Client: The target is a DUF493 domain-containing protein from Campylobacterales: MIDLSKETLALNYPCTWIYKLVCHHEKDIKEIVVDVLKTREHSVKESKTSSKGKYKSYSLELLVHNEDDRKELYKLLSDHEHIKMII

The starting antibody Fv, numbered sequentially along each chain, is: VH: EVQLVESGGGVVQPGGSLRLSCVASGFTFIDASFNWVRQAPGKGLEWVAFVGIFAGVEYYAESVRGRFTISRDDSKNTVFLQMDSLRPEDTAIYYCAKLYFELDDDGLIIGLAHWGQGTLVTVSS VL: QSALTQPASVSGSPGQSITISCTGTTSDVRRFDDVSWYQQHPGKAPKAIIFDDSVRPSGISNRFSGSKFGNTASLTISGLQAEDEADYYCAAIPKFPRWLFGGGTKVTVL

This is the structural model for those sequences.
Amino acid sequence: MIDLSKETLALNYPCTWIYKLVCHHEKDIKEIVVDVLKTREHSVKESKTSSKGKYKSYSLELLVHNEDDRKELYKLLSDHEHIKMII
Amino acid sequence: EVQLVESGGGVVQPGGSLRLSCVASGFTFIDASFNWVRQAPGKGLEWVAFVGIFAGVEYYAESVRGRFTISRDDSKNTVFLQMDSLRPEDTAIYYCAKLYFELDDDGLIIGLAHWGQGTLVTVSS
Amino acid sequence: QSALTQPASVSGSPGQSITISCTGTTSDVRRFDDVSWYQQHPGKAPKAIIFDDSVRPSGISNRFSGSKFGNTASLTISGLQAEDEADYYCAAIPKFPRWLFGGGTKVTVL
């Protein structure tokens, strides 16, 4: 729940948002993104592969339409089997 | 340096409510994510809830979902756990724990590096 | 609910090495990574001693070492000392941010 009295994040929607994803190394990010975003326009860039090779990080950038959209996408990405965490 | 201080525990009857607080210091609060972890008397550790830093994302153990609400007040450097419809099995010491993670070329490290002293909740029938 | 299986107790004499096992169930096999270990003395809060299966936080003695093979993680305490007498919990994150703890192992010295 956002506390409007203090450091409330106030976004002007629609806006471009970046999700920083940590994914298991063995899975193709394109497959993961298609599972969640379907046909939504987006861009994804690989950032790092961990030194042990278990994880890769990506920046997923797309237009989000409102706060509910941004939160729902966070949950769908976070709950995806092959996404370890969102930073 | 990092400190987490829990308060708000006490004795309550089944069906009652309590609100726990965890006051944090020694780090930039708005950059941190927090967990509540509980431990029933003589038992092991059980994860209860998580609050993240973005979008107000909250997650709960199935055993407390719908009854407990985790929240944070960034202006007070405080994490809360509102506990409603309390049951005898909720009797436990409740710990606030700060998530530690590090992602770099050496890999991903995730852990509960900092814990408070805990606050005791007793739900007596 | 079956979580991470640890022995209820392990004992050893001062100077010996002991090993505590932590075994995930078949349902947890894909998510049995990023194991961490926590030490808890009576009446105290847990203290992290191992992250990422084998990484020691600063300030943790090199007598503590962790390893993992398949679905079993292990914590080894070498040069056992009286102050190592405590409860030890393994933990894993099957699906972040949901933590799963083992049932705990009481270590007795002597």

Consultant: The structures and binding changes discussed here are a computational model's predictions, not observations.

Client: Does heavy-chain L108E disrupt association with the target?

Consultant: Yes, association is predicted to suffer. L108 in CDR-H3 rests against the target's Y55, K84 and M85, while the glutamate variant has no reliable modelled pose. Despite the lysine, this patch probably prefers a nonpolar partner to a buried charge. The starting design stays.

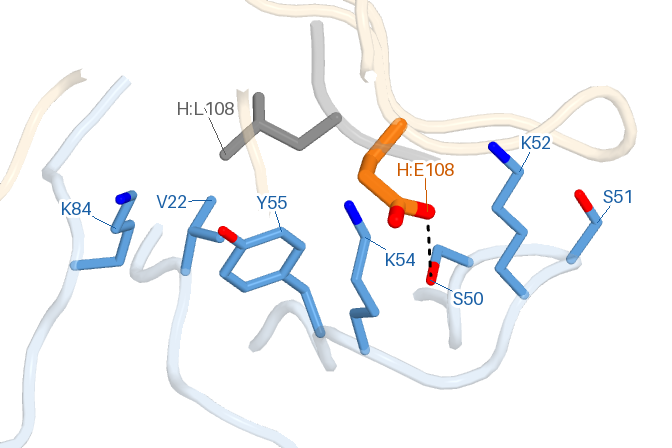
Heavy-chain L108E near target V22, Y55 and K84, with the old side chain gray, the new one orange and target residues blue. These views use one predicted model apiece and draw its polar contacts as dashes; the text goes by what most predictions agree on, which may be fewer bonds.

Client: Do heavy-chain D105H and I110V strengthen binding?

Consultant: No, predicted binding stays about the same. In CDR-H3, H105 loses the backbone-to-backbone hydrogen bond with target S51 but keeps another hydrogen bond to it. V110 touches target M85 as isoleucine does, and light-chain D33 gains a salt bridge to target K84. The contacts largely survive, and neither mutation is kept.

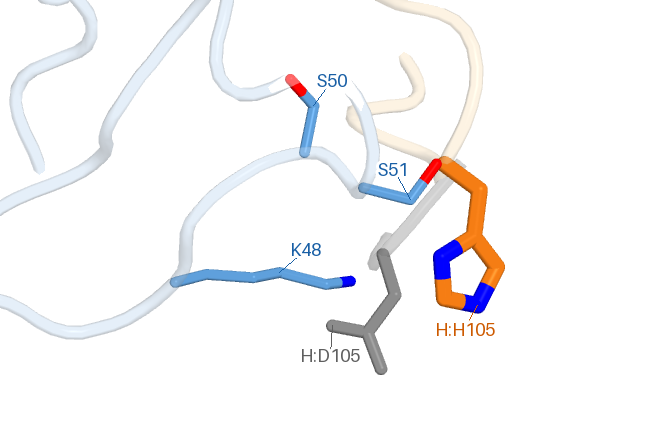
Heavy-chain D105H beside target K48, S50 and S51.

Client: Is the effect of heavy-chain F54L with D106I on affinity positive, negative or null?

Consultant: Null, by prediction. Position 54 in CDR-H2 trades target I87 for W17 and R70. Position 106 in CDR-H3 loses its backbone hydrogen bond to target S51, and heavy-chain Y59 loses its bond to target S78, while heavy-chain L103 picks up target S57. Gains may offset losses, and the pair is dropped.

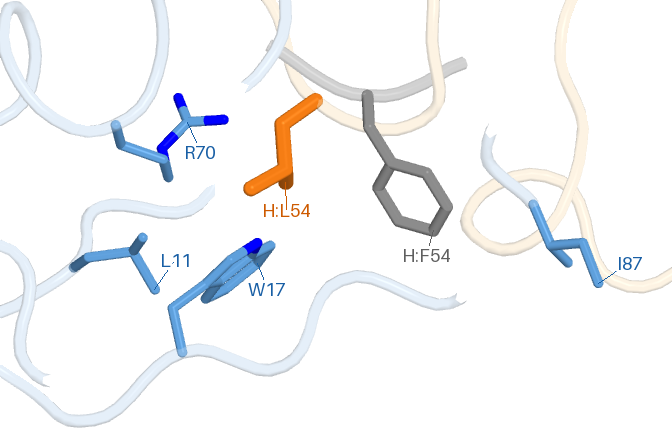
Heavy-chain F54L among target L11, W17, R70 and I87.

Client: What is the expected affinity change for heavy-chain D106E with light-chain D33T?

Consultant: None to speak of is expected. E106 gives up the bond to target S51 and only grazes S50 and K52. In CDR-L1, T33 hydrogen-bonds to target K84, where aspartate makes only glancing contacts. One polar contact replaces another, and the starting design remains.

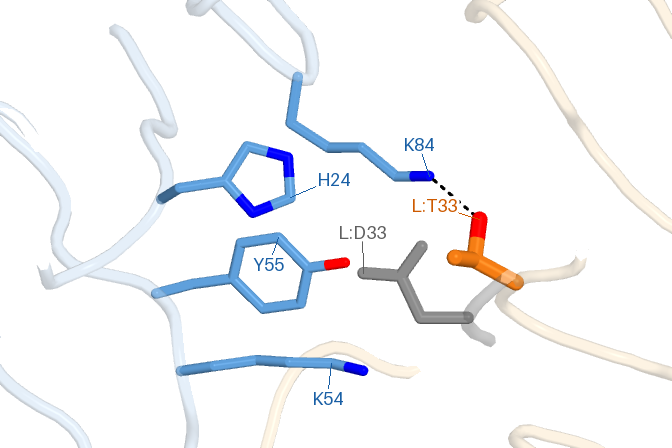
Light-chain D33T near target H24, K54, Y55 and K84.

Client: Is light-chain D34E worth pursuing for binding?

Consultant: Yes, it is predicted to bind far better. D34 in CDR-L1 already hydrogen-bonds to target Y55 and forms a salt bridge with K84. Glutamate keeps both, lies against Y55 and adds a salt bridge to target K54. Its extra methylene probably lets the same charge sit better in this lysine-rich patch. CDR-H2 also engages the target more, with heavy-chain A55 and V57 reaching K71, and heavy-chain Y59 bonding to D79. This becomes the best design so far.

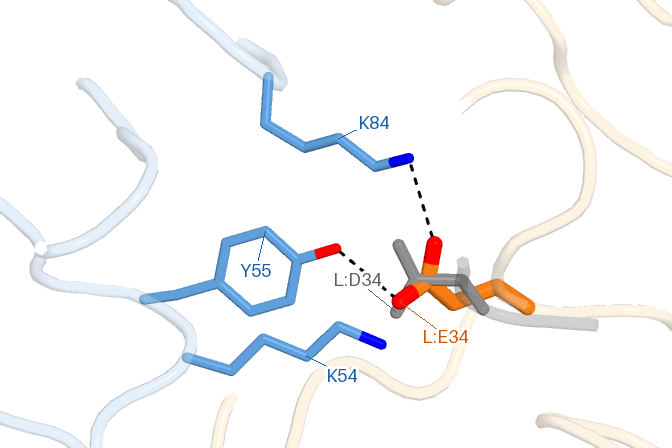
Light-chain D34E with target K54, Y55 and K84.

Client: Do heavy-chain T28N and Y59K impair binding?

Consultant: Yes, predicted binding is severely impaired. Position 28 in CDR-H1 makes no lasting contact either way. Y59 in CDR-H2 lies against target K75 and hydrogen-bonds to S78 and D79, whereas lysine offers only a salt bridge to D79. The pose shifts, heavy-chain V57 and E58 lose their contacts with that target helix, and light-chain R98 loses its salt bridge to target D79. This step cannot apportion the blame, and both mutations are dropped.

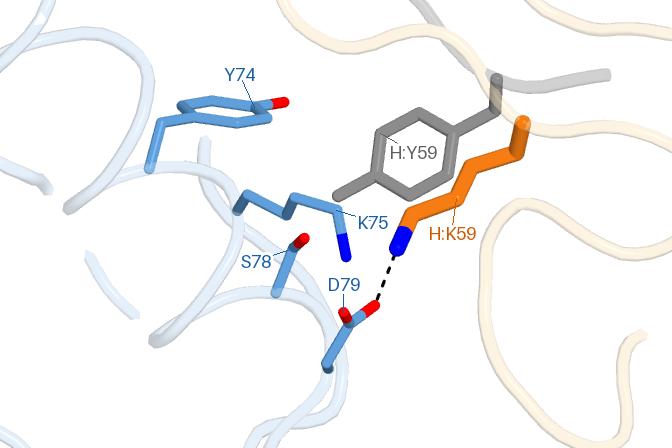
Heavy-chain Y59K facing target Y74, K75, S78 and D79.

Client: Does heavy-chain A55I disrupt association?

Consultant: Yes, the model predicts weaker association. Isoleucine reaches target L9, but this CDR-H2 position loses its backbone hydrogen bond to target K71, and heavy-chain Y59 loses its bond to target D79. With the loop as it stands, the added bulk seems to cost more than it earns, so alanine stays.

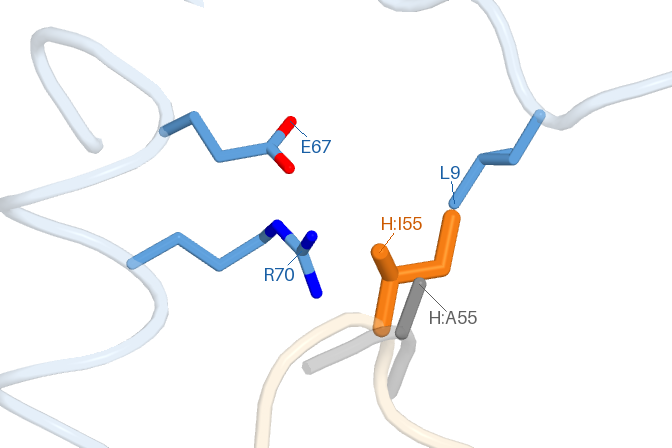
Heavy-chain A55I near target L9, E67 and R70.

Client: Does heavy-chain L108I strengthen binding?

Consultant: No, predicted binding gets weaker. Isoleucine still meets target Y55 and K84 but misses M85. Heavy-chain V57 also leaves target K71, and light-chain E34 loses target K54. Isoleucine branches closer to the backbone than leucine, so shape appears to matter here as well as hydrophobicity. Leucine stays.

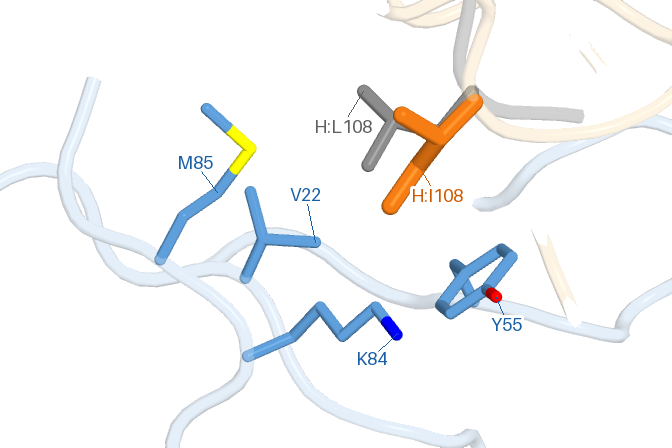
Heavy-chain L108I with target V22, Y55, K84 and M85.

Client: Is the combined effect of heavy-chain A55G, F101L and G107L positive, negative or null?

Consultant: The prediction is null. G55 loses the bond to target K71 and merely brushes it. In CDR-H3, L101 covers target M85 and I87 as phenylalanine does, suggesting a ring is not essential, while L107 loses glycine's faint contact with target S50. Light-chain E34 loses its bridge to target K54, so that bridge alone may not explain the glutamate's benefit. None of these is kept.

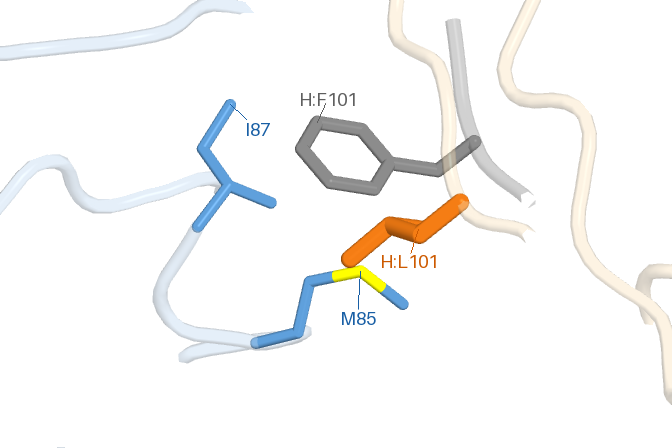
Heavy-chain F101L against target M85 and I87.

Client: What affinity change is expected for heavy-chain F54R?

Consultant: Essentially none is predicted. F54 now leans on target W17, which arginine scarcely reaches. Heavy-chain A55 and Y59 lose their hydrogen bonds to the target helix, but Y59 gains packing on target Y74, and heavy-chain L103 on target Y55. The new packing may compensate, and the mutation is dropped.

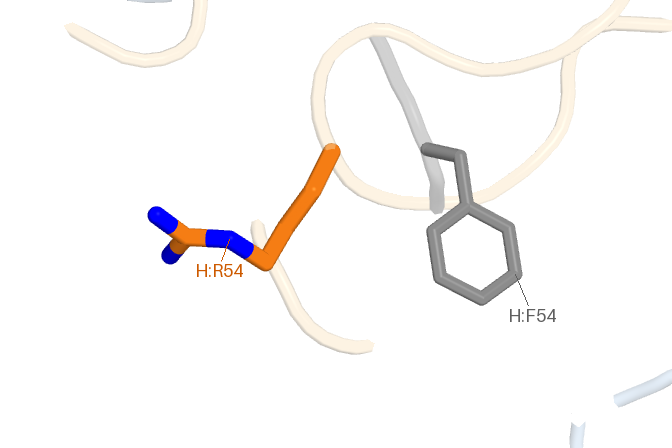
Heavy-chain F54R, with the old binder laid onto the new pose and no target residue close enough to draw.

Client: Is heavy-chain Y59K worth pursuing on its own?

Consultant: No, it is predicted to bind worse. The salt bridge to target D79 again replaces tyrosine's broader contacts, and heavy-chain A55, V57 and E58 lose their hold on target K71 and K75. The ring and hydroxyl probably seat the whole loop in a way one charge pair cannot, so tyrosine stays. The steeper drop alongside T28N suggests that mutation adds harm, though it has no contact to explain why.

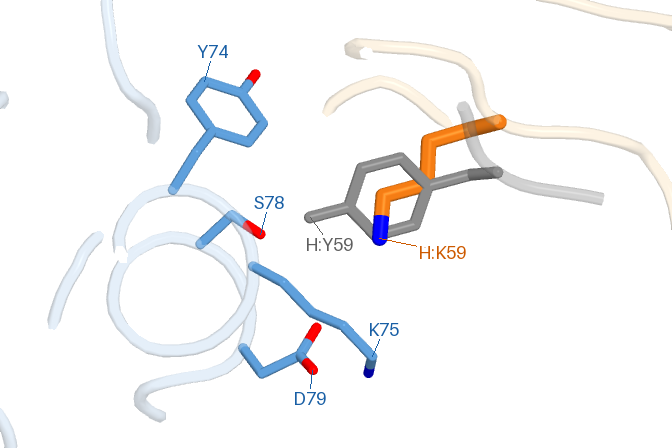
Heavy-chain Y59K alone, near target Y74, K75, S78 and D79.

Client: Does heavy-chain I53V together with Y59K impair binding?

Consultant: Yes, binding is impaired in the prediction. Neither residue at CDR-H2 position 53 contacts the target consistently. K59 pairs with target D79, and the same neighboring contacts vanish as with Y59K alone. Valine offers no apparent rescue, and the pair is dropped.

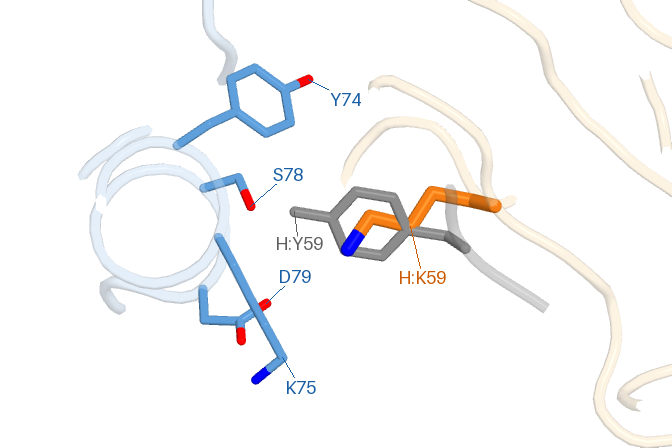
Heavy-chain Y59K in the I53V variant, beside target Y74, K75, S78 and D79.

Client: Do heavy-chain G52A and A55I disrupt association?

Consultant: No, association is predicted to improve. In CDR-H2, A52 touches target Y74, where glycine has no stable contact. I55 meets target L9 and makes a backbone hydrogen bond to R70 in place of K71. Heavy-chain F54, Y59 and L103 gain packing on target L9, Y74 and Y55, respectively. Since A55I alone is unfavorable, the added methyl at 52 probably settles the loop so that isoleucine fits, although G52A is not tested alone. Both join the best design so far.

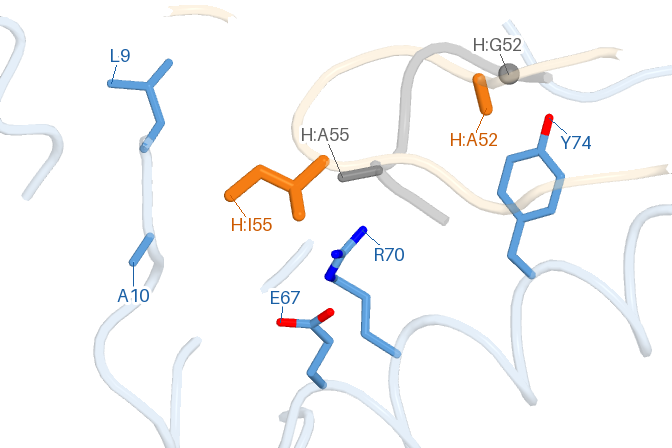
Heavy-chain G52A and A55I near target L9, R70 and Y74.

Client: Do heavy-chain F54G and F101Y with light-chain F96W strengthen binding?

Consultant: No, modelled binding is about the same. G54 abandons target L9, L11 and W17, while Y101 keeps target M85 and I87. In CDR-L3, W96 retains target M85, adds S78 and I86, and hydrogen-bonds to Y74. Heavy-chain I55 gains packing and E58 a salt bridge to target K71, but light-chain K95 loses its bonds to the target backbone. These changes may cancel, and the set is not kept.

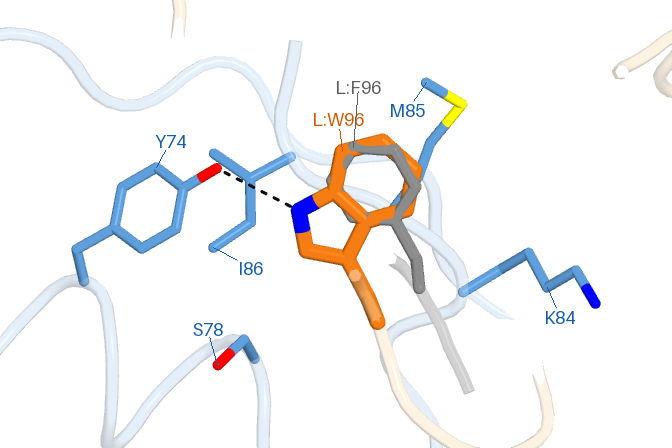
Light-chain F96W among target Y74, S78, M85 and I86.

Client: Is the effect of heavy-chain A113D with light-chain F96W and R98Y positive, negative or null?

Consultant: Positive, by prediction. W96 again extends from target M85 to I86 and bonds to Y74, as its larger ring and NH group allow. Its CDR-L3 neighbor Y98 loses arginine's salt bridge to target D79, but light-chain K95 takes that over while losing backbone bonds to target S78 and H80. Position 113 in CDR-H3 has no steady contact either way. Tryptophan is a plausible contributor, but no mutation is isolated. All three enter the best design so far.

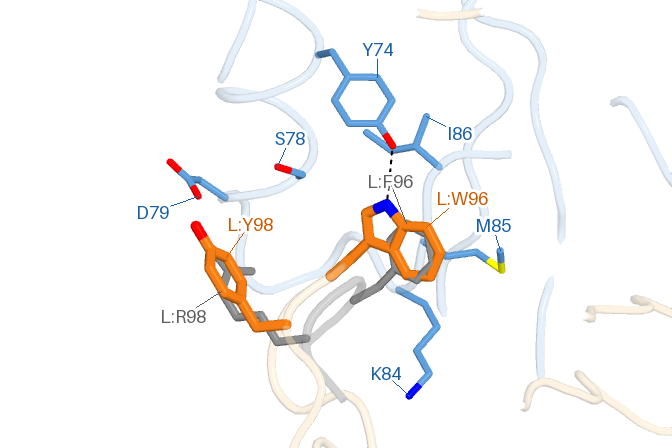
Light-chain F96W and R98Y near target Y74, D79, M85 and I86.

Client: What is the expected affinity change for heavy-chain L99E?

Consultant: A decrease is expected. Neither side chain at this CDR-H3 position holds a target contact. Yet heavy-chain F54 loses target L9, light-chain W96 loses its bond to target Y74, and light-chain K95 swaps target D79 for backbone bonds. A charge here may unsettle the packing that supports the loops, so leucine stays.

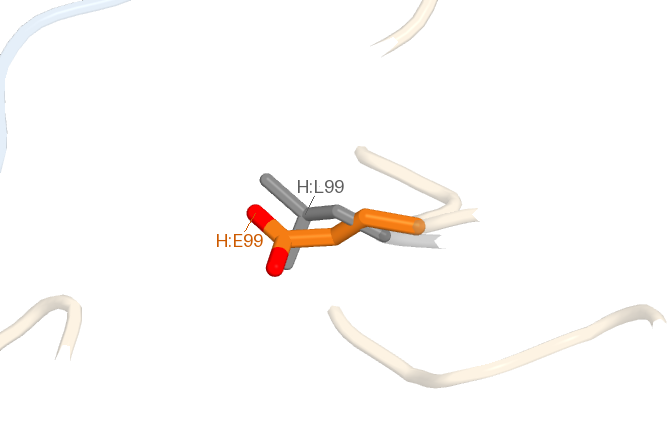
Heavy-chain L99E, with no target residue close enough to draw.

Client: Which design is best overall?

Consultant: It carries heavy-chain G52A, A55I and A113D with light-chain D34E, F96W and R98Y. It is predicted to bind far better than the start, with moderate confidence in the modelled interface: VH: EVQLVESGGGVVQPGGSLRLSCVASGFTFIDASFNWVRQAPGKGLEWVAFVAIFIGVEYYAESVRGRFTISRDDSKNTVFLQMDSLRPEDTAIYYCAKLYFELDDDGLIIGLDHWGQGTLVTVSS VL: QSALTQPASVSGSPGQSITISCTGTTSDVRRFDEVSWYQQHPGKAPKAIIFDDSVRPSGISNRFSGSKFGNTASLTISGLQAEDEADYYCAAIPKWPYWLFGGGTKVTVL

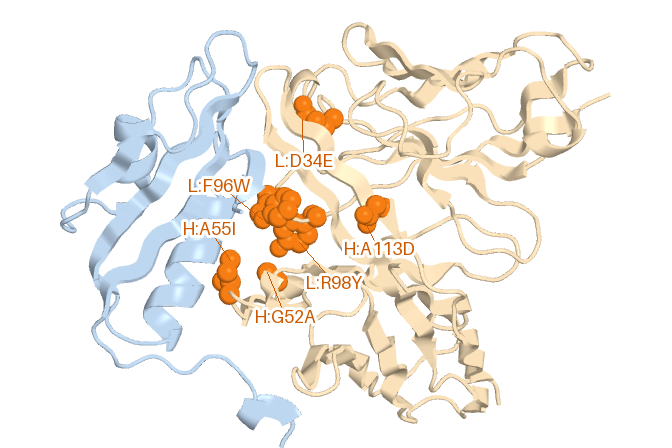
The final complex, with the target pale blue, the binder pale orange and side chains that differ from the start as orange spheres.

Client: What does this target want from a binder?

Consultant: The predictions favor nonpolar cover over the target's M85 and I87, from heavy-chain L108, F101 and I110. Position 108 prefers leucine, while 101 and 110 appear to accept similar side chains. Beside that patch, target Y55 and K84 favor an acid with glutamate's reach at light-chain 34.

Along the target helix from R70 to D79, they favor tyrosine at heavy-chain 59, and alanine at 52 paired with isoleucine at 55. Light-chain W96 links that helix to the M85 strand and K95 pairs with target D79, although their support comes only from combined mutations. Heavy-chain 54, 105 and 106 look comparatively tolerant.

The predictions argue against glutamate at heavy-chain 99 or 108, isoleucine at 108, isoleucine at 55 without A52, and trading the tyrosine at 59 for a lysine's salt bridge.